Client: The target is a DinB family protein from Chengkuizengella, possibly just one domain of it, and the binder is a nanobody.

Target sequence: MSNEKKELLVKFNQWTKFVENLKDERDEIWNKPIAVGKWTIREVVSHIMLWDQIFYERAIDKIANQVPLTLKHTNFDEFNEQAKQYGRTTSVKTLSENSIFYRKKIIEQIETLSDENYNKVYTDKEGKAFHVTQYLKDFLWHDKHHMDQMKECLGLK

Starting design: QVQLVETGGGLVQAGGSLRLSCAASGNISSLKAMGWFRQAPGKQRELVAAILTDGDANYADSVKGRFTISRDNTKGSVYLQMNSLKPEDTAVYYCAANDEDILMIWAKYWGRGTQVTVSS

The predicted pose of the binder on its target:
Amino acid sequence: MSNEKKELLVKFNQWTKFVENLKDERDEIWNKPIAVGKWTIREVVSHIMLWDQIFYERAIDKIANQVPLTLKHTNFDEFNEQAKQYGRTTSVKTLSENSIFYRKKIIEQIETLSDENYNKVYTDKEGKAFHVTQYLKDFLWHDKHHMDQMKECLGLK
Amino acid sequence: QVQLVETGGGLVQAGGSLRLSCAASGNISSLKAMGWFRQAPGKQRELVAAILTDGDANYADSVKGRFTISRDNTKGSVYLQMNSLKPEDTAVYYCAANDEDILMIWAKYWGRGTQVTVSS
Repeated sequence: MSNEKKELLVKFNQWTKFVENLKDERDEIWNKPIAVGKWTIREVVSHIMLWDQIFYERAIDKIANQVPLTLKHTNFDEFNEQAKQYGRTTSVKTLSENSIFYRKKIIEQIETLSDENYNKVYTDKEGKAFHVTQYLKDFLWHDKHHMDQMKECLGLK
Repeated sequence: QVQLVETGGGLVQAGGSLRLSCAASGNISSLKAMGWFRQAPGKQRELVAAILTDGDANYADSVKGRFTISRDNTKGSVYLQMNSLKPEDTAVYYCAANDEDILMIWAKYWGRGTQVTVSS
């Protein structure tokens, strides 16, 4: 496993650690908006978890099983509304467990990829290129953006 | 429903600077992520830099410290200041945008590209 792959996966697991520290917080904390008029902590966790579910089921698990990707472009407004609704109606326990589950599954399956399969260019259902490294980097930035907002909201460093 | 137009490419000697501009038109209020990709001949298109509406920016390691991305949300414009240019920065640079904060995988809108050539 290359040093870059190891570093990316360590960073990708920071989301797991963040959720593990958050899972024991009270509902009042989880229901707190990250800023006035913005999403709650609960809704942001749901948003990241549902992205992980999509990429696990439609890309990473497909790569691990050497079958075609079923990943396709997502209508973001519909996805975001679904993620907010799911967050509002799902317990902290379920949100936490699913967040940790999907992230760990993604990390485990990428860890086991050969160097060839890790570096391979895949094609999604719509014919667009999919690269495991680009996926990791894109979602590391996505995670950091949201975690920084939540940390600021919670007064964490 | 969003159109992106790049300007500012050209020829420059190694060590020089260029500033790329990208103007968005259409439904620009929907854009959350904007950025720059580049593609050298025979290589995969790669992210150079991206920026969200709140100014949070992400850079490829190869350009960190040399390139600076910025945006004007009111105009729907994104800029790339490229300093300390190297021959390996030679590529077609594409403006890209998305109505979500995921850009590398699913950029929805693409410009036609502007050539940057860095001579030794």

How does the nanobody sit?

Consultant: The structures and binding effects here are all computed predictions, not measurements. Numbering runs sequentially along each chain, without an antibody scheme.

The nanobody meets a largely helical, aromatic surface. In CDR2, Ala50, Leu52 and Asn58 rest against target Trp141, and Asp56 hydrogen-bonds to target His145. In CDR3, Asp101 and Ile102 meet target His142, Ile105 lies against target Phe55, Phe130, Tyr135 and Asp138, and Trp106 spans target Trp51, Phe55, Leu71, His73, Thr74 and Phe76. Framework Gln44 reaches target His131. Each trial is compared with the incumbent, the best design so far.

Client: The first trial changes aspartate 99 to isoleucine and glutamate 100 to tryptophan in CDR3. Asp99 has no steady contact, and Glu100 leans on target Phe76. What's the binding verdict?

Consultant: Unfavorable: much weaker predicted binding, with no reliable pose. Replacing two acids with bulky hydrophobic residues may disturb the loop, but their effects can't be separated.

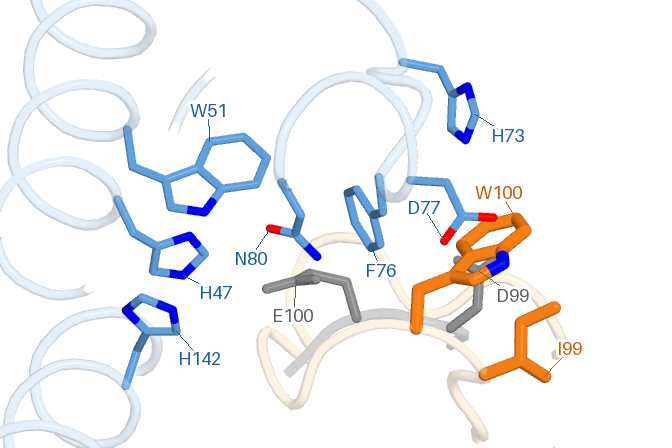
Aspartate 99 to isoleucine and glutamate 100 to tryptophan near target Trp51, His73 and Phe76, with old side chains gray, new ones orange and target residues blue. Throughout, dashed lines are the polar contacts of just the one model drawn; the text counts only contacts that most of the models share.

Client: Ile51 in CDR2 only grazes target Trp141. Is the binder predicted to bind better or worse after isoleucine 51 to aspartate?

Consultant: Far worse, the prediction says, and its placement is uncertain. This position usually faces a nanobody's core, where a charge could unsettle CDR2.

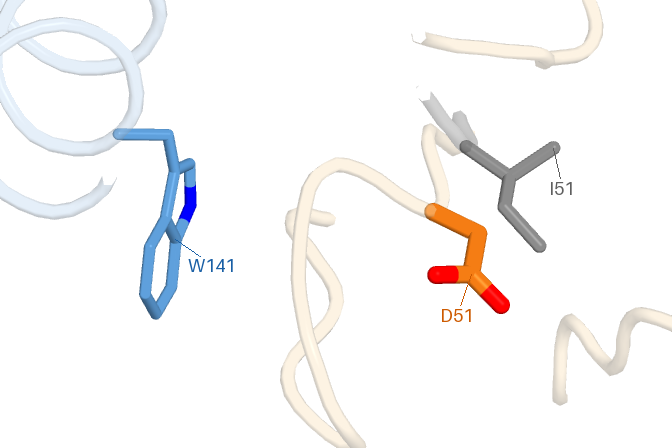
Isoleucine 51 to aspartate, beside target Trp141.

Client: Take isoleucine 51 to tryptophan with asparagine 98 to valine in CDR3, where Asn98 touches target Phe76. Is that expected to be a weaker or stronger partner?

Consultant: Much weaker, it appears from the modelling, which finds no convincing arrangement. Tryptophan may be too large for an inward-facing site, though the valine could also be responsible.

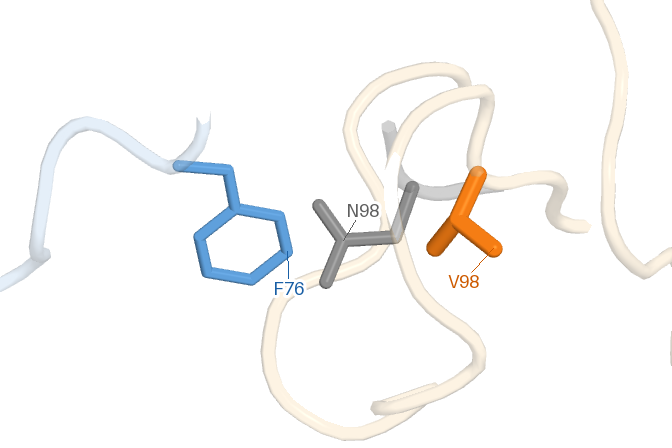
Asparagine 98 to valine, beside target Phe76.

Client: What's the verdict on asparagine 58 to tyrosine with glutamate 100 to leucine? The old residues touch target Trp141 and Phe76, respectively.

Consultant: Unfavorable: weaker computed binding, without a dependable pose. Both trials that remove Glu100 lose ground, so a polar residue may suit that site, but neither isolates it.

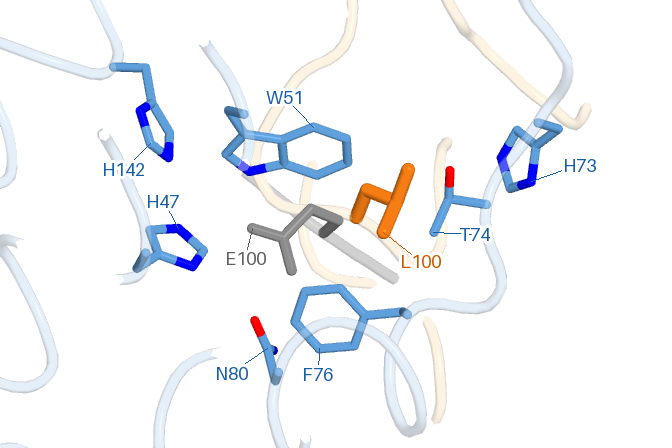
Glutamate 100 to leucine, near target Trp51, His73 and Phe76.

Client: Leu103 in CDR3 just brushes target Asp138. Is modelled binding better or worse after leucine 103 to asparagine?

Consultant: Predicted to be far worse, with no clear docking position. That faint contact doesn't explain the loss. Perhaps the loop needs a hydrophobic side chain here.

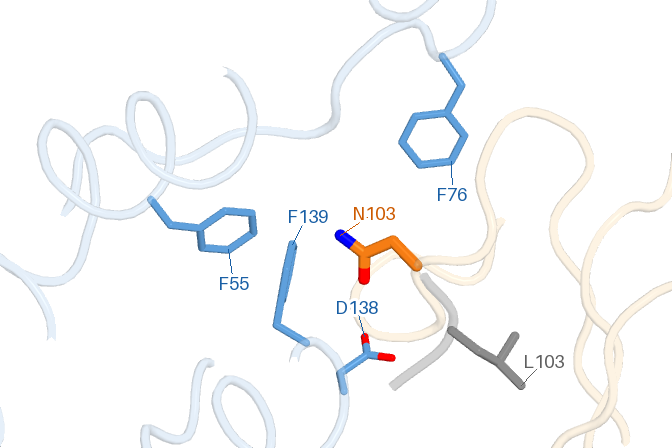
Leucine 103 to asparagine, laid onto the earlier design's pose near target Phe76, Asp138 and Phe139.

Client: And leucine 103 to glutamine, at the same lightly touching position: a weaker or stronger partner, as modelled?

Consultant: Weaker in the prediction, though less severely, and the pose remains unresolved. Two amides faring poorly suggests that polarity is unwelcome so near the target's aromatic rings.

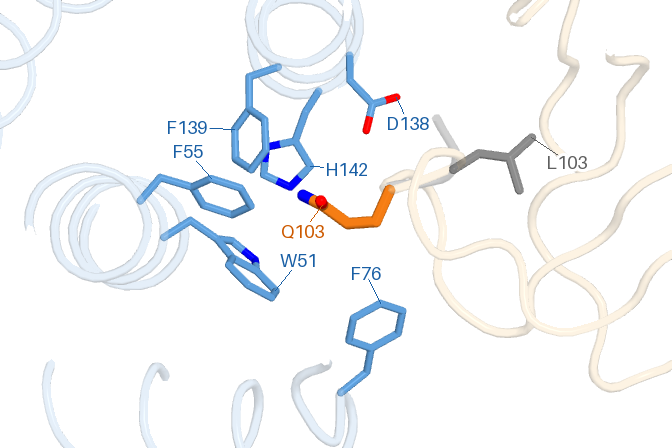
Leucine 103 to glutamine, near target Trp51, Phe76 and Phe139.

Client: Ile102 sits against target His142. What's the verdict on isoleucine 102 to phenylalanine?

Consultant: Favorable: stronger predicted binding, making this the incumbent. Phe102 keeps target His142 and adds Trp141 and His145, probably because a broad, flat ring can span that aromatic cluster. Binder Ile105 also gains target Gln134. In this model, binder Leu103 nestles against target Trp51, Phe76 and Phe139.

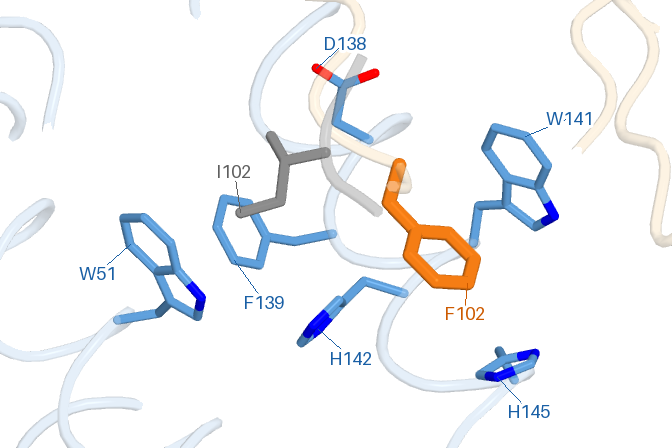
Isoleucine 102 to phenylalanine, among target Trp141, His142 and His145.

Client: Met104 in CDR3 hydrogen-bonds through its backbone to target Asp138. Would computed binding be better or worse after methionine 104 to arginine?

Consultant: Neither, it should be similar by prediction, so Met104 stays. Arginine keeps the backbone bond, forms a salt bridge with target Asp138 and touches Gln134 and Lys137. But the pose shifts. Despite some gains elsewhere, binder Phe102 loses target Trp141 and His145, and binder Leu103 loses target Trp51. The changes plausibly cancel.

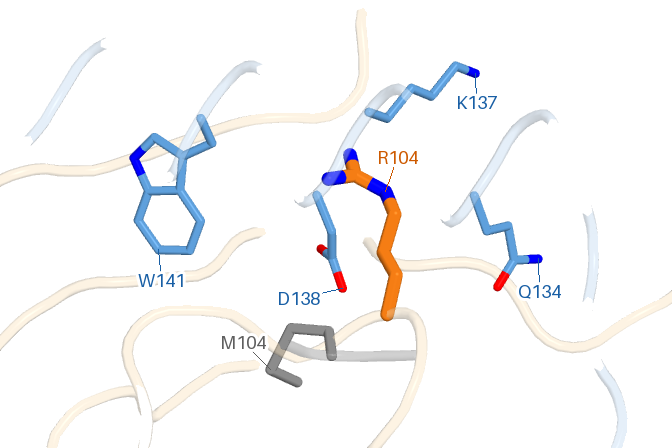
Methionine 104 to arginine, near target Gln134, Lys137 and Asp138.

Client: Consider asparagine 98 to lysine with phenylalanine 102 to serine. Asn98 now has no steady contact, while Phe102 spans target Trp141, His142 and His145. Is the predicted partnership weaker or stronger?

Consultant: Much weaker, as modelled, with no trustworthy pose. Serine is too small to replace the ring's packing, a likely cost, though the lysine may contribute.

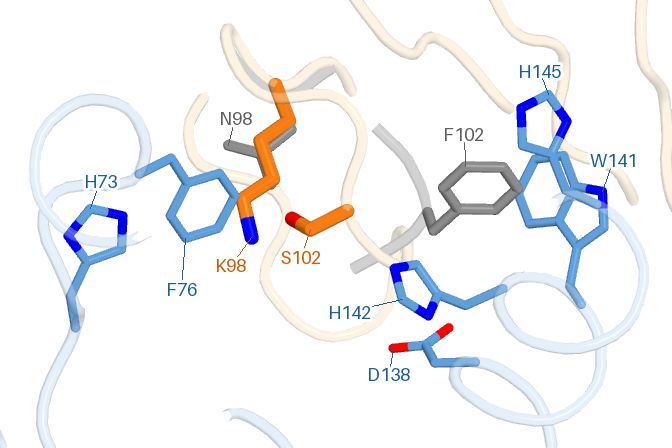
Asparagine 98 to lysine and phenylalanine 102 to serine, laid onto the earlier design's pose near target Phe76, Trp141 and His142.

Client: Leu52 rests on target Trp141. What's the verdict on leucine 52 to serine?

Consultant: Indifferent: no real change in predicted binding, so Leu52 stays. Serine only skims target Trp141, and binder Asp61 comes near the like-charged target Glu7. The leucine's packing seems to matter little.

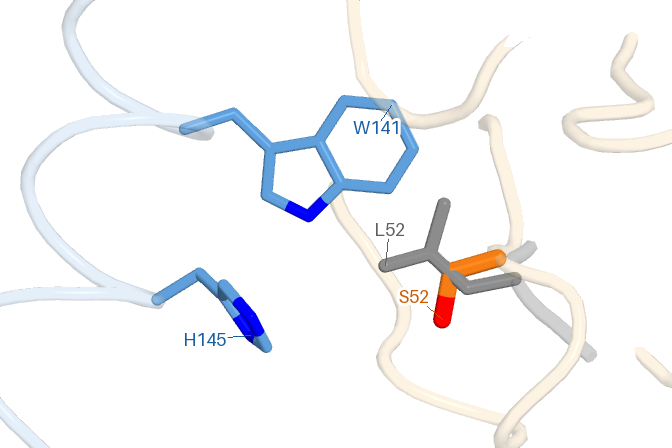
Leucine 52 to serine, near target Trp141 and His145.

Client: Is it expected to bind better or worse after asparagine 58 to isoleucine and phenylalanine 102 to tyrosine? Both old residues touch target Trp141, and Phe102 also meets the two histidines.

Consultant: Far worse, by computation, and no pose is convincing. The added hydroxyl might fit poorly in that cluster, or branched isoleucine might sit badly against the tryptophan.

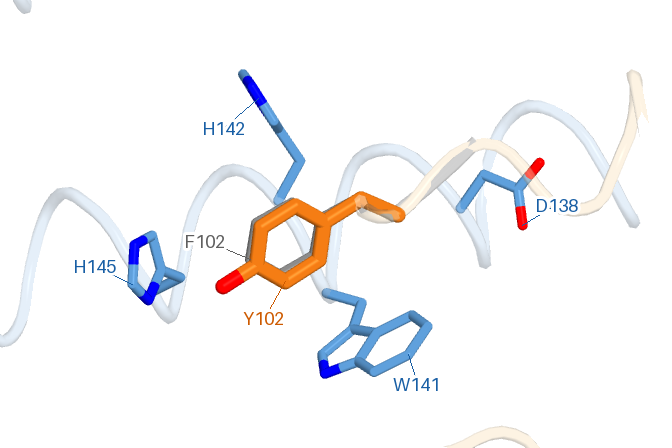
Phenylalanine 102 to tyrosine, among target Trp141, His142 and His145.

Client: Take alanine 50 to phenylalanine with isoleucine 105 to tyrosine. Ala50 touches target Trp141. Ile105 contacts target Phe130, Gln134 and Tyr135, and its backbone bonds to Asp138. Is this modelled as a weaker or stronger partner?

Consultant: Much weaker, the prediction suggests, leaving the binder's position unclear. Both substitutions add bulk where contact is already close, so either could cause crowding.

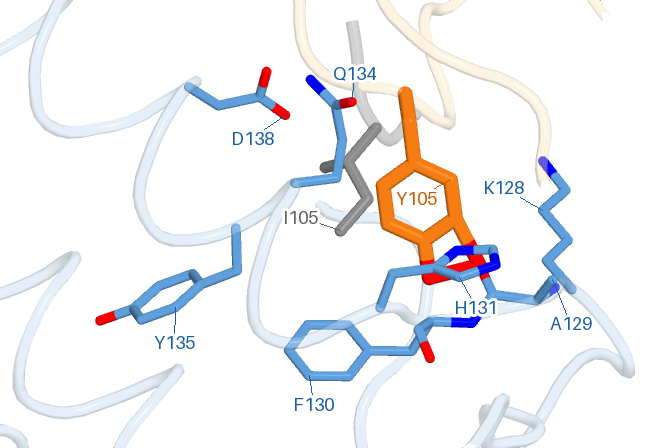
Isoleucine 105 to tyrosine, near target Phe130, Gln134, Tyr135 and Asp138.

Client: What's the verdict on phenylalanine 102 to leucine with leucine 103 to glutamine? The first covers target Trp141 and the histidines, the second target Trp51, Phe76 and Phe139.

Consultant: Unfavorable: far weaker predicted binding and no settled pose. Glutamine has already fared poorly alone, and losing the neighboring ring probably compounds that.

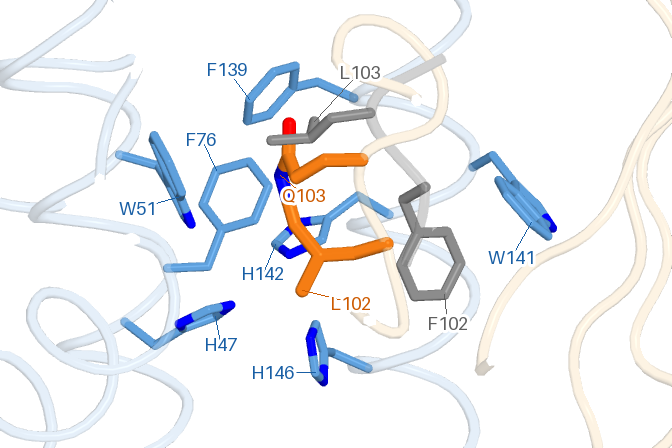
Phenylalanine 102 to leucine and leucine 103 to glutamine, near target Trp51, Phe76, Phe139 and Trp141.

Client: Is computed binding better or worse after alanine 50 to proline and leucine 103 to proline? Ala50 meets target Trp141, and Leu103 has those same aromatic neighbors.

Consultant: Predicted to be far worse, with no credible docking. Proline restricts the backbone and removes its hydrogen-bond donor, which could distort either CDR.

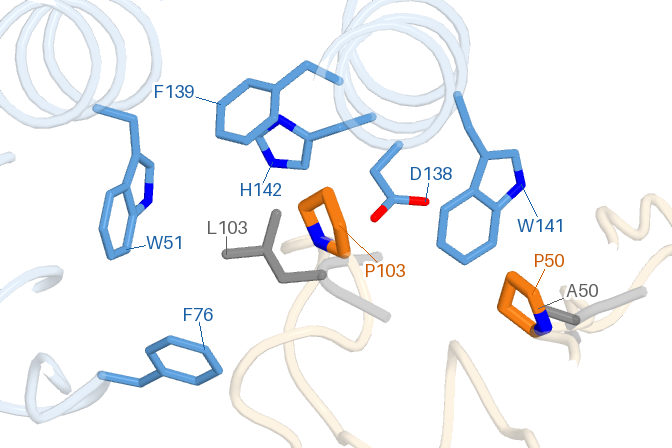
Alanine 50 to proline and leucine 103 to proline, near target Trp51, Phe76, Phe139 and Trp141.

Client: Alanine 50 to tyrosine with phenylalanine 102 to tryptophan replaces two residues touching target Trp141. Is a weaker or stronger partner expected?

Consultant: Much weaker, it appears from the computation, and the pose is doubtful. Two larger rings may overcrowd that spot. Every trial replacing Ala50 loses heavily, though always alongside another substitution.

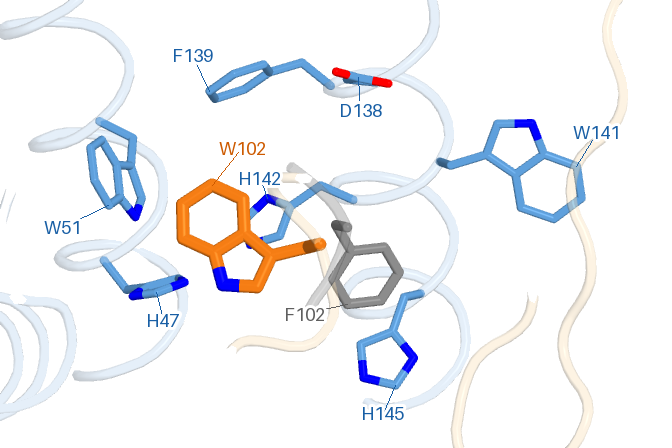
Phenylalanine 102 to tryptophan, among target Trp141, His142 and His145.

Client: Trp106 stretches across target Trp51, Phe55, Leu71, His73, Thr74 and Phe76. What's the verdict on tryptophan 106 to valine?

Consultant: Unfavorable: weaker predicted binding. Valine retains only target Phe76. Binder Glu100 and Asp101 gain hydrogen bonds and other packing rearranges, but this apparently can't replace the large ring's coverage.

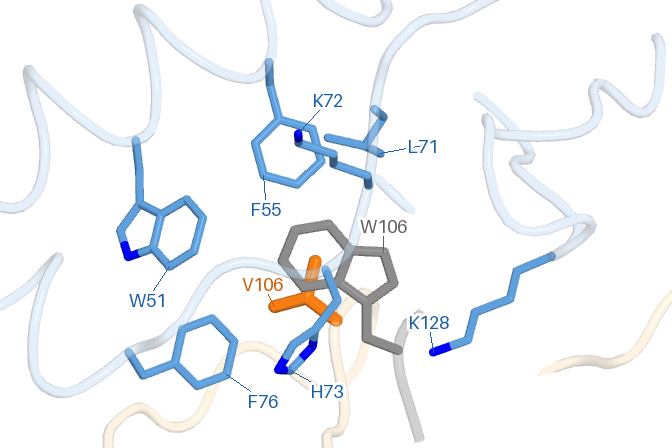
Tryptophan 106 to valine, near target Trp51, Phe55, Leu71, His73 and Phe76.

Client: Is it predicted to bind better or worse after asparagine 58 to tyrosine and leucine 103 to methionine? Asn58 touches target Trp141, and Leu103 touches target Trp51, Phe76 and Phe139.

Consultant: Better, according to the prediction, so this becomes the incumbent. Tyr58 lies against target Lys137 as well as Trp141. Met103 keeps target Phe76 and Phe139 and trades Trp51 for His142. Binder Glu100 gains a hydrogen bond to target His73, although binder Asp61 and Lys64 approach like charges on target Glu7 and Lys11.

A broader ring and a flexible hydrophobic chain may both fit well, but neither earns separate credit. Tyr58 also appears in the unfavorable pairing with Leu100, so context seems to matter.

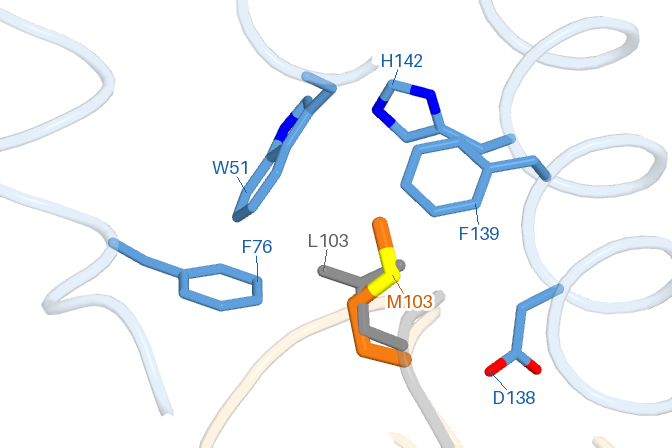
Leucine 103 to methionine, near target Phe76, Phe139 and His142.

Client: Which design is best overall?

Consultant: That one, carrying isoleucine 102 to phenylalanine, asparagine 58 to tyrosine and leucine 103 to methionine. Its predicted binding is far better than the starting design's, with moderate confidence in the interface.

Final design: QVQLVETGGGLVQAGGSLRLSCAASGNISSLKAMGWFRQAPGKQRELVAAILTDGDAYYADSVKGRFTISRDNTKGSVYLQMNSLKPEDTAVYYCAANDEDFMMIWAKYWGRGTQVTVSS

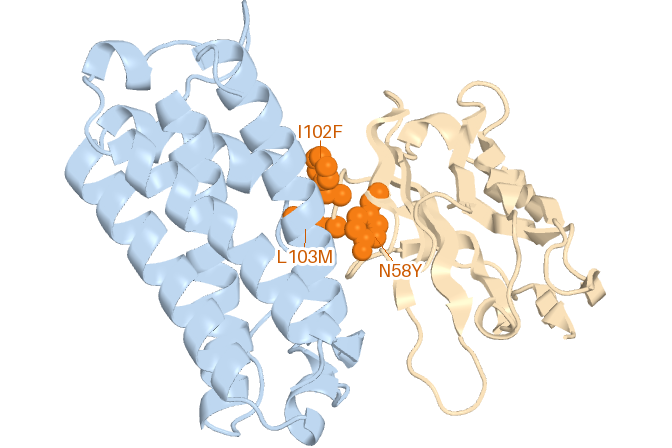
The whole final complex, with the target pale blue, the binder pale orange and side chains that differ from the start as orange spheres.

Client: So what does this target want from a binder?

Consultant: The predictions favor hydrophobic CDR3 side chains fitted to its aromatic patches. That means phenylalanine at 102 against target Trp141, His142 and His145, methionine or leucine at 103 against target Phe76 and Phe139, and tryptophan at 106 across the patch around target Trp51 and Phe55. They also favor keeping Ile105 against target Phe130 and Tyr135, with the backbones of binder 104 and 105 bonded to target Asp138.

In CDR2, tyrosine at 58 suits target Trp141 and Lys137, at least alongside Met103. Binder positions 52 and 104 tolerate the substitutions tried, without predicted gain.

The clearest things to avoid are polar amides at 103, aspartate at 51 and shrinking 106 to valine. Paired trials add weaker warnings against rings or proline at 50, hydrophobic replacements for Glu100, tyrosine at 105, proline at 103 and swapping out Phe102, even for another aromatic residue.